An aspartate in a loop of parvalbumin, the target, stood out at this site, with side chains from both chains of an antibody Fv gathered around it. All structures and binding changes here came from a computational model judging predicted interfaces, and none was measured.

Target sequence: MSLTSILSADAIDCALKDCQAPDSFSPKKFFQLCGMTKKSPQDVKNIFNILDNDASGFIEEDELKFFLQRFSGGARVLTDKETKAFLAAADDDSDGKIGAEEFQAMVLS

Starting design: VH: EVQLVQSGAEVKKPGASVKVSCKASGYFSLVLPIHWVRQAPGQGLEWIGGISANRGKTFYRRKFQGRVTMTADTSTSTVYMELSSLRSEDTAVYYCARKSIFVVGESYWGQGTLVTVSS VL: DVQVTQSPSSLSASVGDRVTITCRSSESLTDKSGFKWLSWYLHKPGKAPQLLIYEASTRASGVPDRFSGSGSGTDFTLTISSLQPEDFATYYCQQSKSLPRTFGQGTKVEIK

The two are predicted to dock like this:
């Protein structure tokens, strides 16, 4: 299953253009622009499962920096600052990873 | 938004235990850990520990290890902190707290529970 | 454990005064990505603590812009540019870089 089966390709392109510059990525704004905030909890879980490359149930910090590339292969790598901020947005127990429930909360809350 | 409502004040004798509840309401209310912080009279804030119901983990400050137990009931969205072998210096207001998504720091706080330990 | 120490322990000030509170950590709170694990809280008797500043300088939602934070590494500052009557409280810094999370001892701000 690809992300474009759930999200509009045009919305994805818009979201990627908005954060092209290093250190311009905001997870909340990206989720809104790509249309993820308007999806069902199950759709958001399906998106998480696509992003969870090794099916571990978590997106870890070393995977998270490639977040934008999962939406387009030519997209930039997140900066270390952006990656840490993204992780810190939901990871309160300092285990260095984001689970499906935290991801749903980030998108839908 | 998340709201945290704690159980009422307690008076205990030395050597007893107390169990304080913290009911979390709102969407995704237990997705992130609940932390416990206390303030004894005339003292500053002191972090006790926390519980992640979502991840099935507890983490306690070493000072409280062996005396504190934190549990969760996900069906009622309630976490509990039990402190045993109470001493007079455990007299304090106990708070539960949780961070907001996208904020690094506790935005949501319970109203506090006064626990008084006296003979 | 990471220790954080505030200065001063207390101060007296008048409405309109500029107030500065410092927090010093026993270890750097700035990680290698540049993230700063220092927060400031306001606490009044009978009320729950209120988050003012996180990541050293980011104001929490609803916090007036007279509150500002700065610093990096081991040295951090909370500034109230023009003290208001509702600002008389005890202020705490907190590090959250490592467990256990630790608070400073507090700075009590009193009206003259």
């Amino acid at each position: 299953m690809s992300l474009t089966s759930i999200l509009s390709a045009d919305a994805i392109d818009c979201a990627l253009k908005d954060c092209q510059a290093p250190d311009s990525f905001s997870p909340k704004k990206f989720f809104q622009l790509c249309g993820m905030t308007k999806k069902s909890p199950q759709d958001v879980k399906n998106i998480f499962n696509i992003l969870d490359n090794d099916a571990s149930g978590f997106i870890e910090e070393d995977e998270l920096k490639f977040f934008l590339q999962r939406f387009s292969g030519g997209a930039r790598v997140l900066t270390d600052k952006e990656t840490k901020a993204f992780l810190a947005a939901a990871d309160d127990d300092s285990d260095g990873k984001i689970g499906a429930e935290e991801f749903q909360a980030m998108v839908l809350s | 938004e998340v709201q945290l409502v704690q159980s009422g004040a307690e008076v205990k004798k030395p050597g007893a235990s107390v169990k304080v509840s913290c009911k979390a309401s709102g969407y995704f209310s237990l997705v992130l850990p609940i932390h416990w912080v206390r303030q004894a009279p005339g003292q500053g804030l002191e972090w006790i520990g926390g519980i992640s119901a979502n991840r099935g983990k507890t983490f306690y400050r070493r000072k409280f290890q062996g005396r504190v137990t934190m549990t969760a009931d996900t069906s009622t969205s309630t976490v509990y902190m039990e402190l045993s072998s109470l001493r007079s210096e455990d007299t304090a207001v106990y708070y539960c707290a949780r961070k907001s998504i996208f904020v690094v720091g506790e935005s949501y706080w319970g109203q506090g529970t006064l626990v008084t330990v006296s003979s | 454990d990471v220790q954080v120490t505030q200065s001063p322990s207390s101060l007296s000030a008048s409405v309109g005064d500029r107030v500065t509170i410092t927090c010093r950590s026993s270890e750097s709170l700035t990680d290698k990505s540049g993230f700063k694990w220092l927060s400031w809280y306001l606490h009044k008797p009978g009320k729950a603590p209120q988050l003012l500043i996180y990541e050293a300088s980011t104001r929490a939602s609803g916090v007036p812009d007279r509150f500002s934070g700065s610093g990096s590494g081991t040295d951090f500052t909370l500034t109230i540019s023009s003290l208001q009557p509702e600002d008389f409280a005890t202020y705490y810094c907190q590090q959250s870089k490592s467990l256990p999370r630790t608070f400073g001892q507090g700075t009590k701000v009193e009206i003259k």

Numbering ran sequentially along each chain, not by an antibody scheme. The aspartate, target Asp92, met heavy-chain Pro33, His35 and Lys99 and light-chain Arg101. Nearby lay more acidic target residues and an alanine-rich helical surface.

Design 1 made the edit heavy-chain Ser100Ala in CDR-H3, where the serine had no stable contact with the target. The model predicted improved binding, and this became the current lead. The alanine only grazed target Ala89, so any benefit may have come through the shape of the loop.

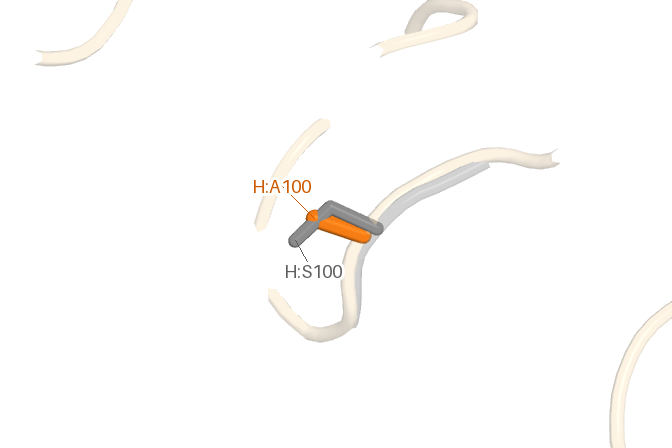
Heavy-chain Ser100Ala, old side chain gray and new orange, with no target residue (blue in other close-ups) near enough to draw. Only one of the repeated predictions is pictured each time, with dashes for its possible hydrogen bonds; the description keeps to bonds found in a majority of the models.

Design 2 combined heavy-chain Ser29Ala in CDR-H1 with light-chain Pro100Thr in CDR-L3; neither old residue touched the target consistently. Predicted binding improved over the current lead, and both edits were kept. The new residues also stayed off the target, but heavy-chain Tyr27 reached target Leu108 and Ser109, and light-chain Leu99 replaced heavy-chain Phe59 against target Asp93. The effect seemed indirect and could not be assigned to either edit.

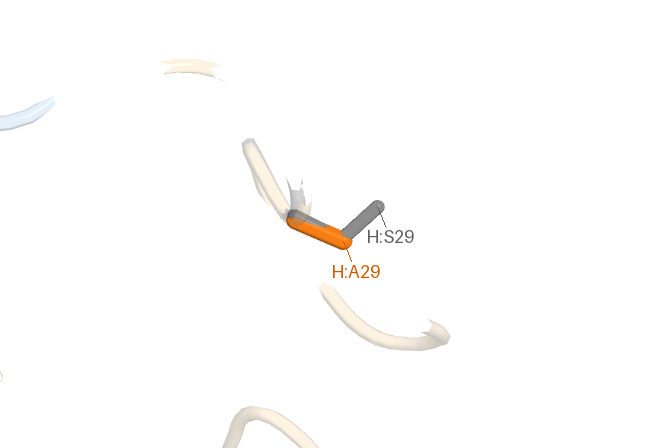
Heavy-chain Ser29Ala, with no target residue within drawing distance.

Design 3 tried heavy-chain Ile101Val in CDR-H3, where isoleucine rested against target Ala105 and Met106. The result was a probable impairment, and the edit was dropped. Valine kept both partners, but heavy-chain Val31 lost target Ala105 and heavy-chain Tyr27 lost its contacts. The missing methyl group may have loosened the fit on this nonpolar patch.

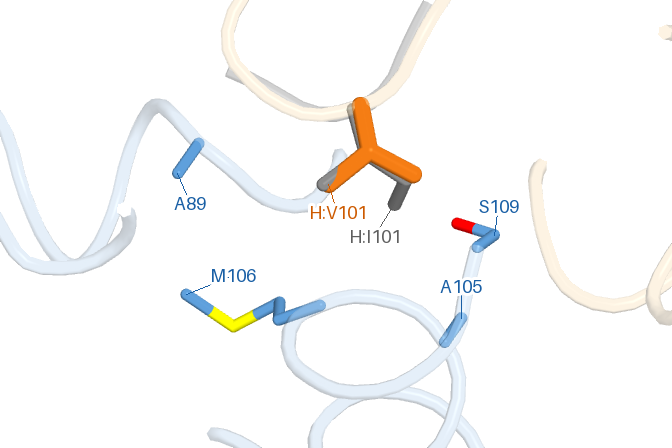
Heavy-chain Ile101Val beside target Ala89, Ala105, Met106 and Ser109.

Design 4 introduced heavy-chain Leu32Tyr in CDR-H1, where leucine lay against target Ala90. It was predicted to underperform the current lead by a wide margin and was set aside. Tyrosine still touched that alanine, but among several shifts nearby, heavy-chain Phe102 lost its backbone hydrogen bond to target Ala89. The larger ring plausibly nudged CDR-H3 out of position.

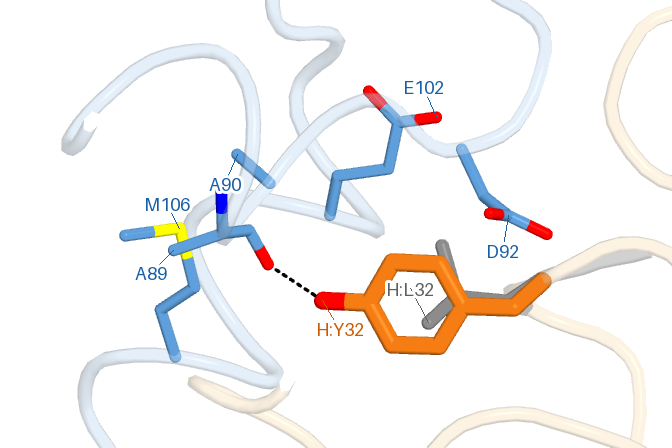
Heavy-chain Leu32Tyr with target Ala89, Ala90, Asp92, Glu102 and Met106.

Design 5 joined heavy-chain Phe102His and Glu106Arg with light-chain Asp31Leu and Arg101Tyr. The phenylalanine had contacted target Pro27, Lys28, Phe31, Ala89 and Met106, and the aspartate had brushed target Lys84. The glutamate sat near the like charge of target Asp92, which light-chain Arg101 held in a salt bridge. The modelled interface became much weaker, and the set was discarded. No reliable pose emerged, so the loss of aromatic packing and of the salt bridge remained only suspected causes.

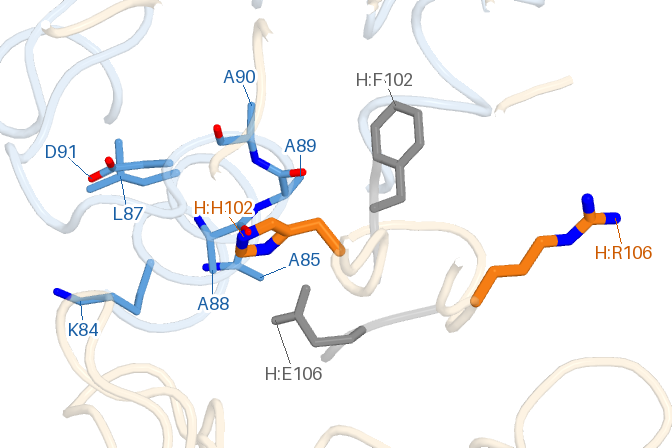
Heavy-chain Phe102His and Glu106Arg laid onto the earlier design's pose, with target residues including Lys84, Ala88, Ala89 and Asp91.

Design 6 paired heavy-chain His35Tyr and Lys99Arg. The histidine had hydrogen-bonded to target Asp92, while the lysine touched that residue and bonded to the backbone of target Ala89. The model predicted impaired binding, and neither edit was kept. Tyrosine retained the hydrogen bond, and arginine added a salt bridge to target Asp92 and a bond to the target Ala88 backbone, although heavy-chain Tyr27 disengaged. The contacts did not readily explain the decline; crowding by two larger side chains was one possibility.

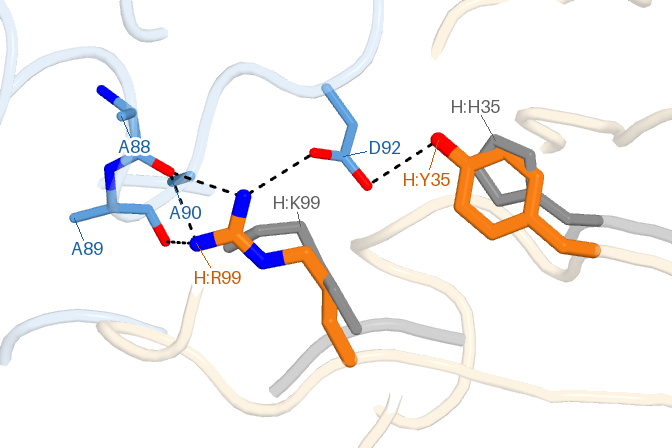
Heavy-chain Lys99Arg and His35Tyr around target Ala88, Ala89, Ala90 and Asp92.

Design 7 made light-chain Phe35Val in CDR-L1, where the ring covered target Lys84, Ala85 and Ala88. Predicted binding deteriorated sharply, and the current lead stood. Valine made no lasting contact, and light-chain Trp37 also lost target Lys84. A short branched side chain apparently could not reach this helix face.

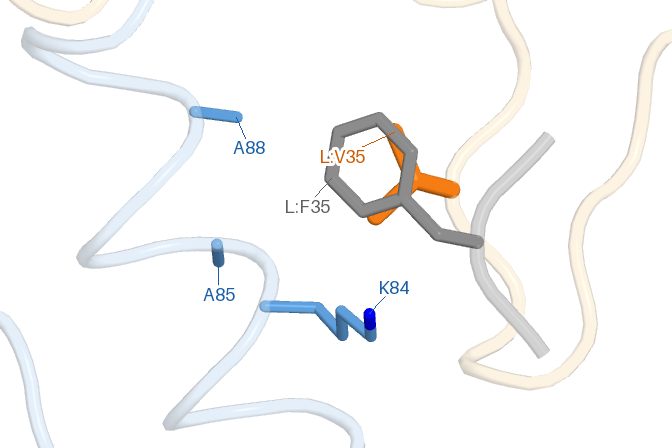
Light-chain Phe35Val opposite target Lys84, Ala85 and Ala88.

Design 8 brought together heavy-chain Lys57Arg and Glu106Phe with light-chain Lys36His and Ala60Leu. Heavy-chain Lys57, in CDR-H2, had formed a salt bridge with target Asp95, the glutamate lay near target Asp92, and neither light-chain residue had a stable contact. The computed result was a probable improvement, and all four edits entered the current lead. Arginine engaged target Asp93 through a salt bridge, packing and a backbone hydrogen bond, while the other three new residues stayed clear of the target. Either that grip or the removal of a repelling charge could have helped. Heavy-chain Tyr27 lost its contacts here too, suggesting they were dispensable.

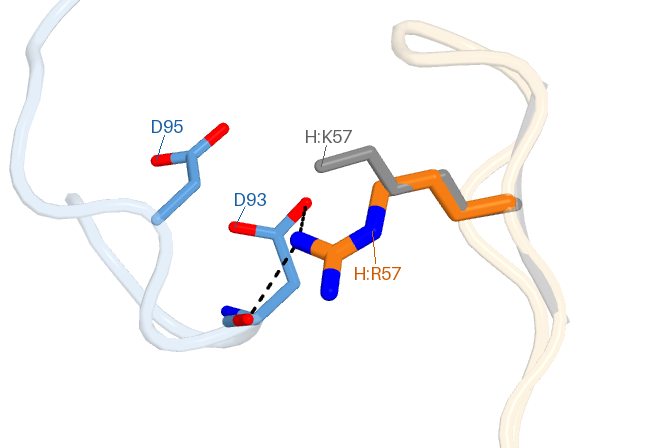
Heavy-chain Lys57Arg with target Asp93 and Asp95.

Design 9 tried heavy-chain Lys99Gln in CDR-H3, where lysine bonded to the target Ala89 backbone and touched target Ala90 and Asp92. It ranked below the current lead in the prediction and was dropped. Glutamine bonded to the backbone of target Ala88 and Ala89 and still touched Asp92, but not Ala90. Losing a positive charge beside the acidic loop may have mattered, though design 6 hinted that charge alone was not enough.

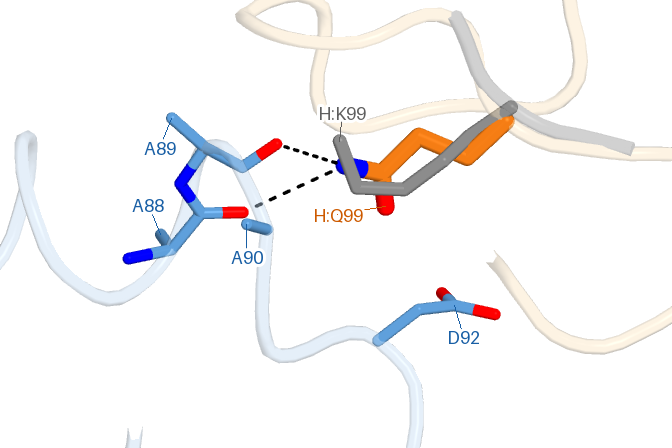
Heavy-chain Lys99Gln near target Ala88, Ala89, Ala90 and Asp92.

Design 10 combined heavy-chain Leu32Gly and light-chain Asp31Gly, at residues that had met target Ala90 and grazed target Lys84, respectively. The interface was predicted to become far weaker, and the pair was discarded. The complex could not be placed with confidence. Glycines may have removed packing and loosened both loops, but their effects were inseparable.

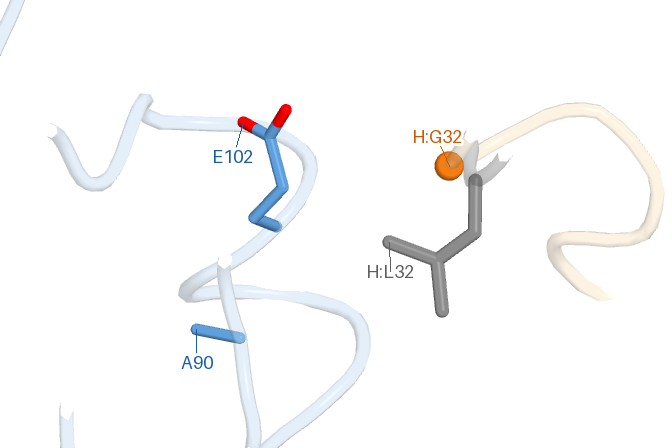
Heavy-chain Leu32Gly with target Ala90 and Glu102.

Design 11 carried heavy-chain Leu32Val and Val104Met with light-chain Ser33Asn and Arg101Tyr. In that order, the old residues had contacted target Ala90, Ala88, Asp80 plus Lys84, and Asp92. The model predicted greatly impaired binding, and none was retained. The new valine kept its partner, methionine lost contact, asparagine met target Lys81 and Lys84, and tyrosine hydrogen-bonded to target Asp92. Heavy-chain Lys99 took over the salt bridge there but released the target Ala89 backbone. Light-chain Phe35 lost target Ala88 and light-chain Trp37 lost target Lys84, so poorer helix packing likely contributed.

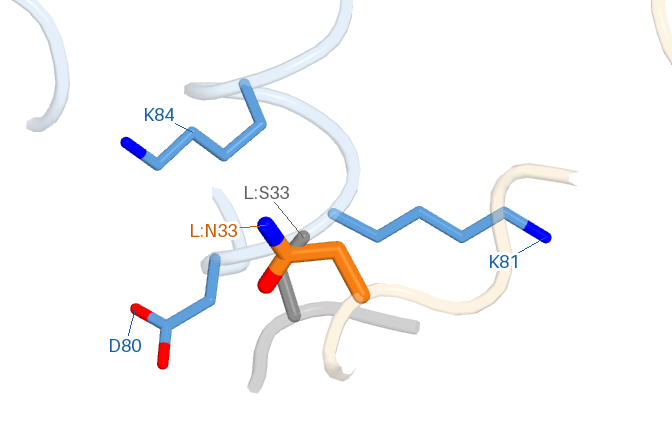
Light-chain Ser33Asn beside target Asp80, Lys81 and Lys84.

Design 12 made heavy-chain Arg55Asp, Ala100Leu, Ile101Val and Val104Gly. The arginine, in CDR-H2, had bridged target Asp95 and Glu102, leaned on Phe58 and bonded to the Lys97 backbone. The other three had together touched target Ala88, Ala89, Ala90, Ala105 and Met106. Predicted binding fell far below that of the current lead, which stayed in place. No dependable pose was available, but an acid facing acids and reduced nonpolar packing were both plausible causes.

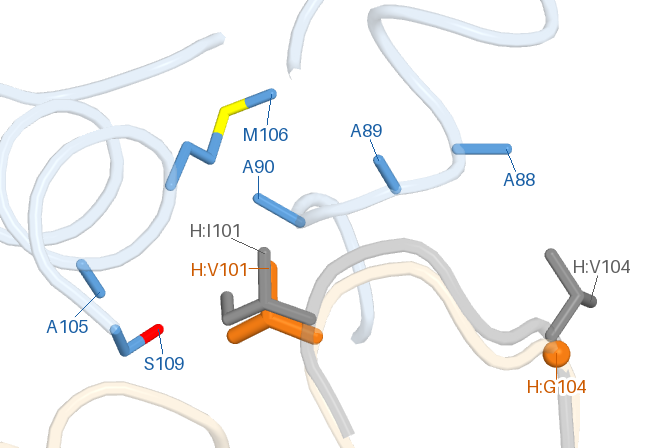
Heavy-chain Ile101Val and Val104Gly with target Ala88, Ala89, Ala90, Ala105, Met106 and Ser109.

Design 13 introduced light-chain Phe35Tyr at the ring covering target Lys84, Ala85 and Ala88. The computed result was a probable wash, and phenylalanine stayed. Tyrosine preserved those contacts; elsewhere, light-chain Glu55 gained a salt bridge to target Lys81 and heavy-chain Phe102 lost target Pro27. Alongside the valine result, this suggested that the ring mattered and a hydroxyl was merely tolerated.

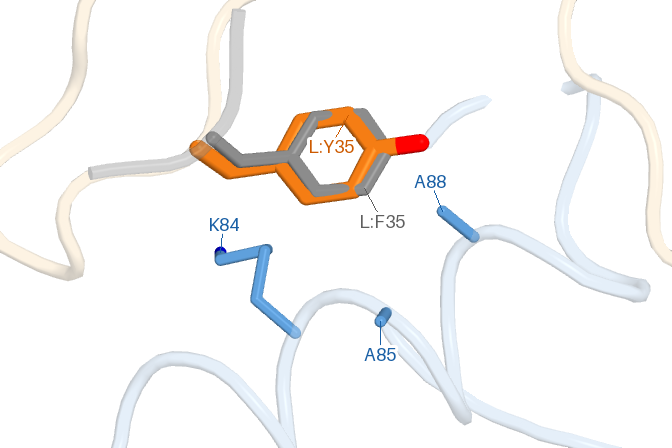
Light-chain Phe35Tyr opposite target Lys84, Ala85 and Ala88.

Design 14 paired heavy-chain Pro33Thr and Arg55Tyr. Proline had rested on target Asp92, and arginine had bridged target Asp95 and Glu102. The pair was predicted to underperform the current lead and was dropped. Threonine hydrogen-bonded to target Asp93, while tyrosine kept target Phe58 and bonded to Glu102 and the Gly99 backbone. These neutral bonds may not have repaid the lost salt bridges, though heavy-chain Val31 and Leu32 also lost packing.

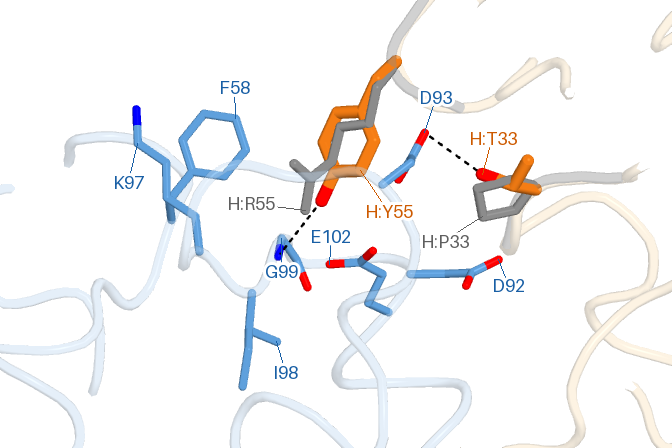
Heavy-chain Arg55Tyr and Pro33Thr among target residues including Phe58, Asp92, Asp93, Gly99 and Glu102.

Design 15 tried heavy-chain Arg57Ile, where arginine held target Asp93 by charge, hydrogen bonding and packing. The modelled interface became neither clearly stronger nor weaker, and arginine stayed. Isoleucine kept only the packing. The salt bridge therefore seemed to add little, which cast doubt on it as the source of the gain in design 8.

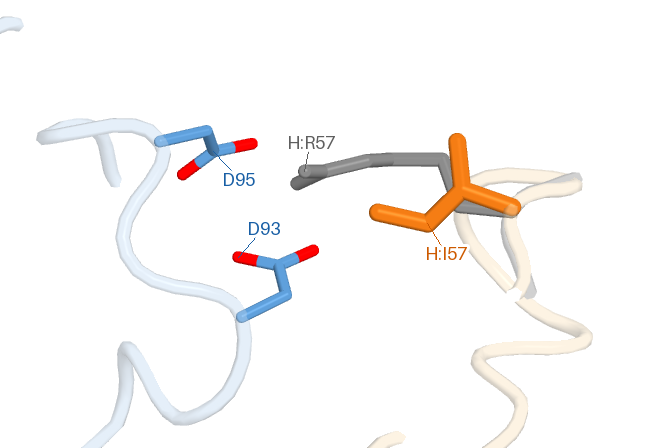
Heavy-chain Arg57Ile with target Asp93 and Asp95.

Design 16 combined heavy-chain Tyr27Leu and light-chain Asp31Lys. The tyrosine by then had no stable contact, and the aspartate only brushed target Lys84. The model predicted severely impaired binding, and both edits were discarded. Leucine grazed target Leu108 and lysine made no lasting contact, while heavy-chain Val104 lost target Ala88 and light-chain Trp37 lost target Lys84. Reversing a charge near the target's lysines may have unsettled that edge, but neither edit was tested alone.

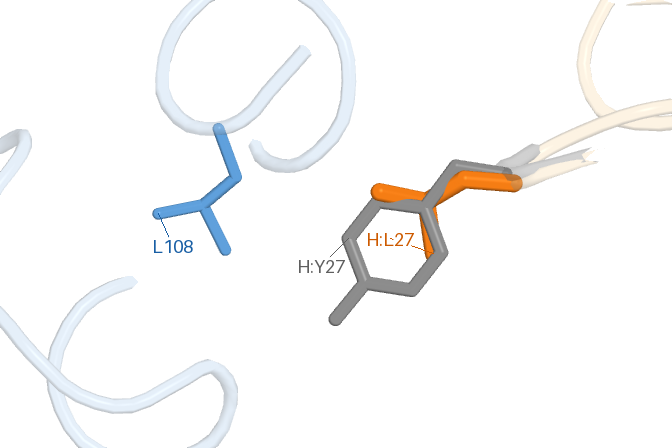
Heavy-chain Tyr27Leu near target Leu108.

Design 8 was the best overall, with predicted binding far better than at the start and moderate confidence in its interface. It carried heavy-chain Ser29Ala, Lys57Arg, Ser100Ala and Glu106Phe, and light-chain Lys36His, Ala60Leu and Pro100Thr.

Final design: VH: EVQLVQSGAEVKKPGASVKVSCKASGYFALVLPIHWVRQAPGQGLEWIGGISANRGRTFYRRKFQGRVTMTADTSTSTVYMELSSLRSEDTAVYYCARKAIFVVGFSYWGQGTLVTVSS VL: DVQVTQSPSSLSASVGDRVTITCRSSESLTDKSGFHWLSWYLHKPGKAPQLLIYEASTRLSGVPDRFSGSGSGTDFTLTISSLQPEDFATYYCQQSKSLTRTFGQGTKVEIK

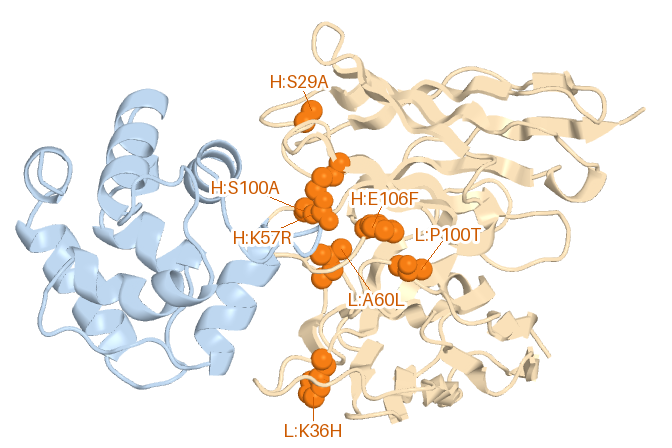
The whole final complex, target pale blue and binder pale orange, with side chains that differ from the start as orange spheres.

The predictions favored closely fitted nonpolar side chains on the target's helices: an aromatic ring at light-chain 35, isoleucine at heavy-chain 101 and leucine at heavy-chain 32, with alanine preferred to serine at heavy-chain 100. Heavy-chain Phe102 and Val104 shared this packing, though neither was edited alone.

Around target Asp92, Asp95 and Glu102, they favored positive charge: lysine at heavy-chain 99 and, on the evidence of combined edits, arginine at heavy-chain 55 and light-chain 101. Heavy-chain 57 accepted either arginine or isoleucine. The predictions argued against shortening the packing residues and, more tentatively, against adding bulk at heavy-chain 35 and 99, placing acids beside the acidic loop, or replacing light-chain Asp31 near target Lys84.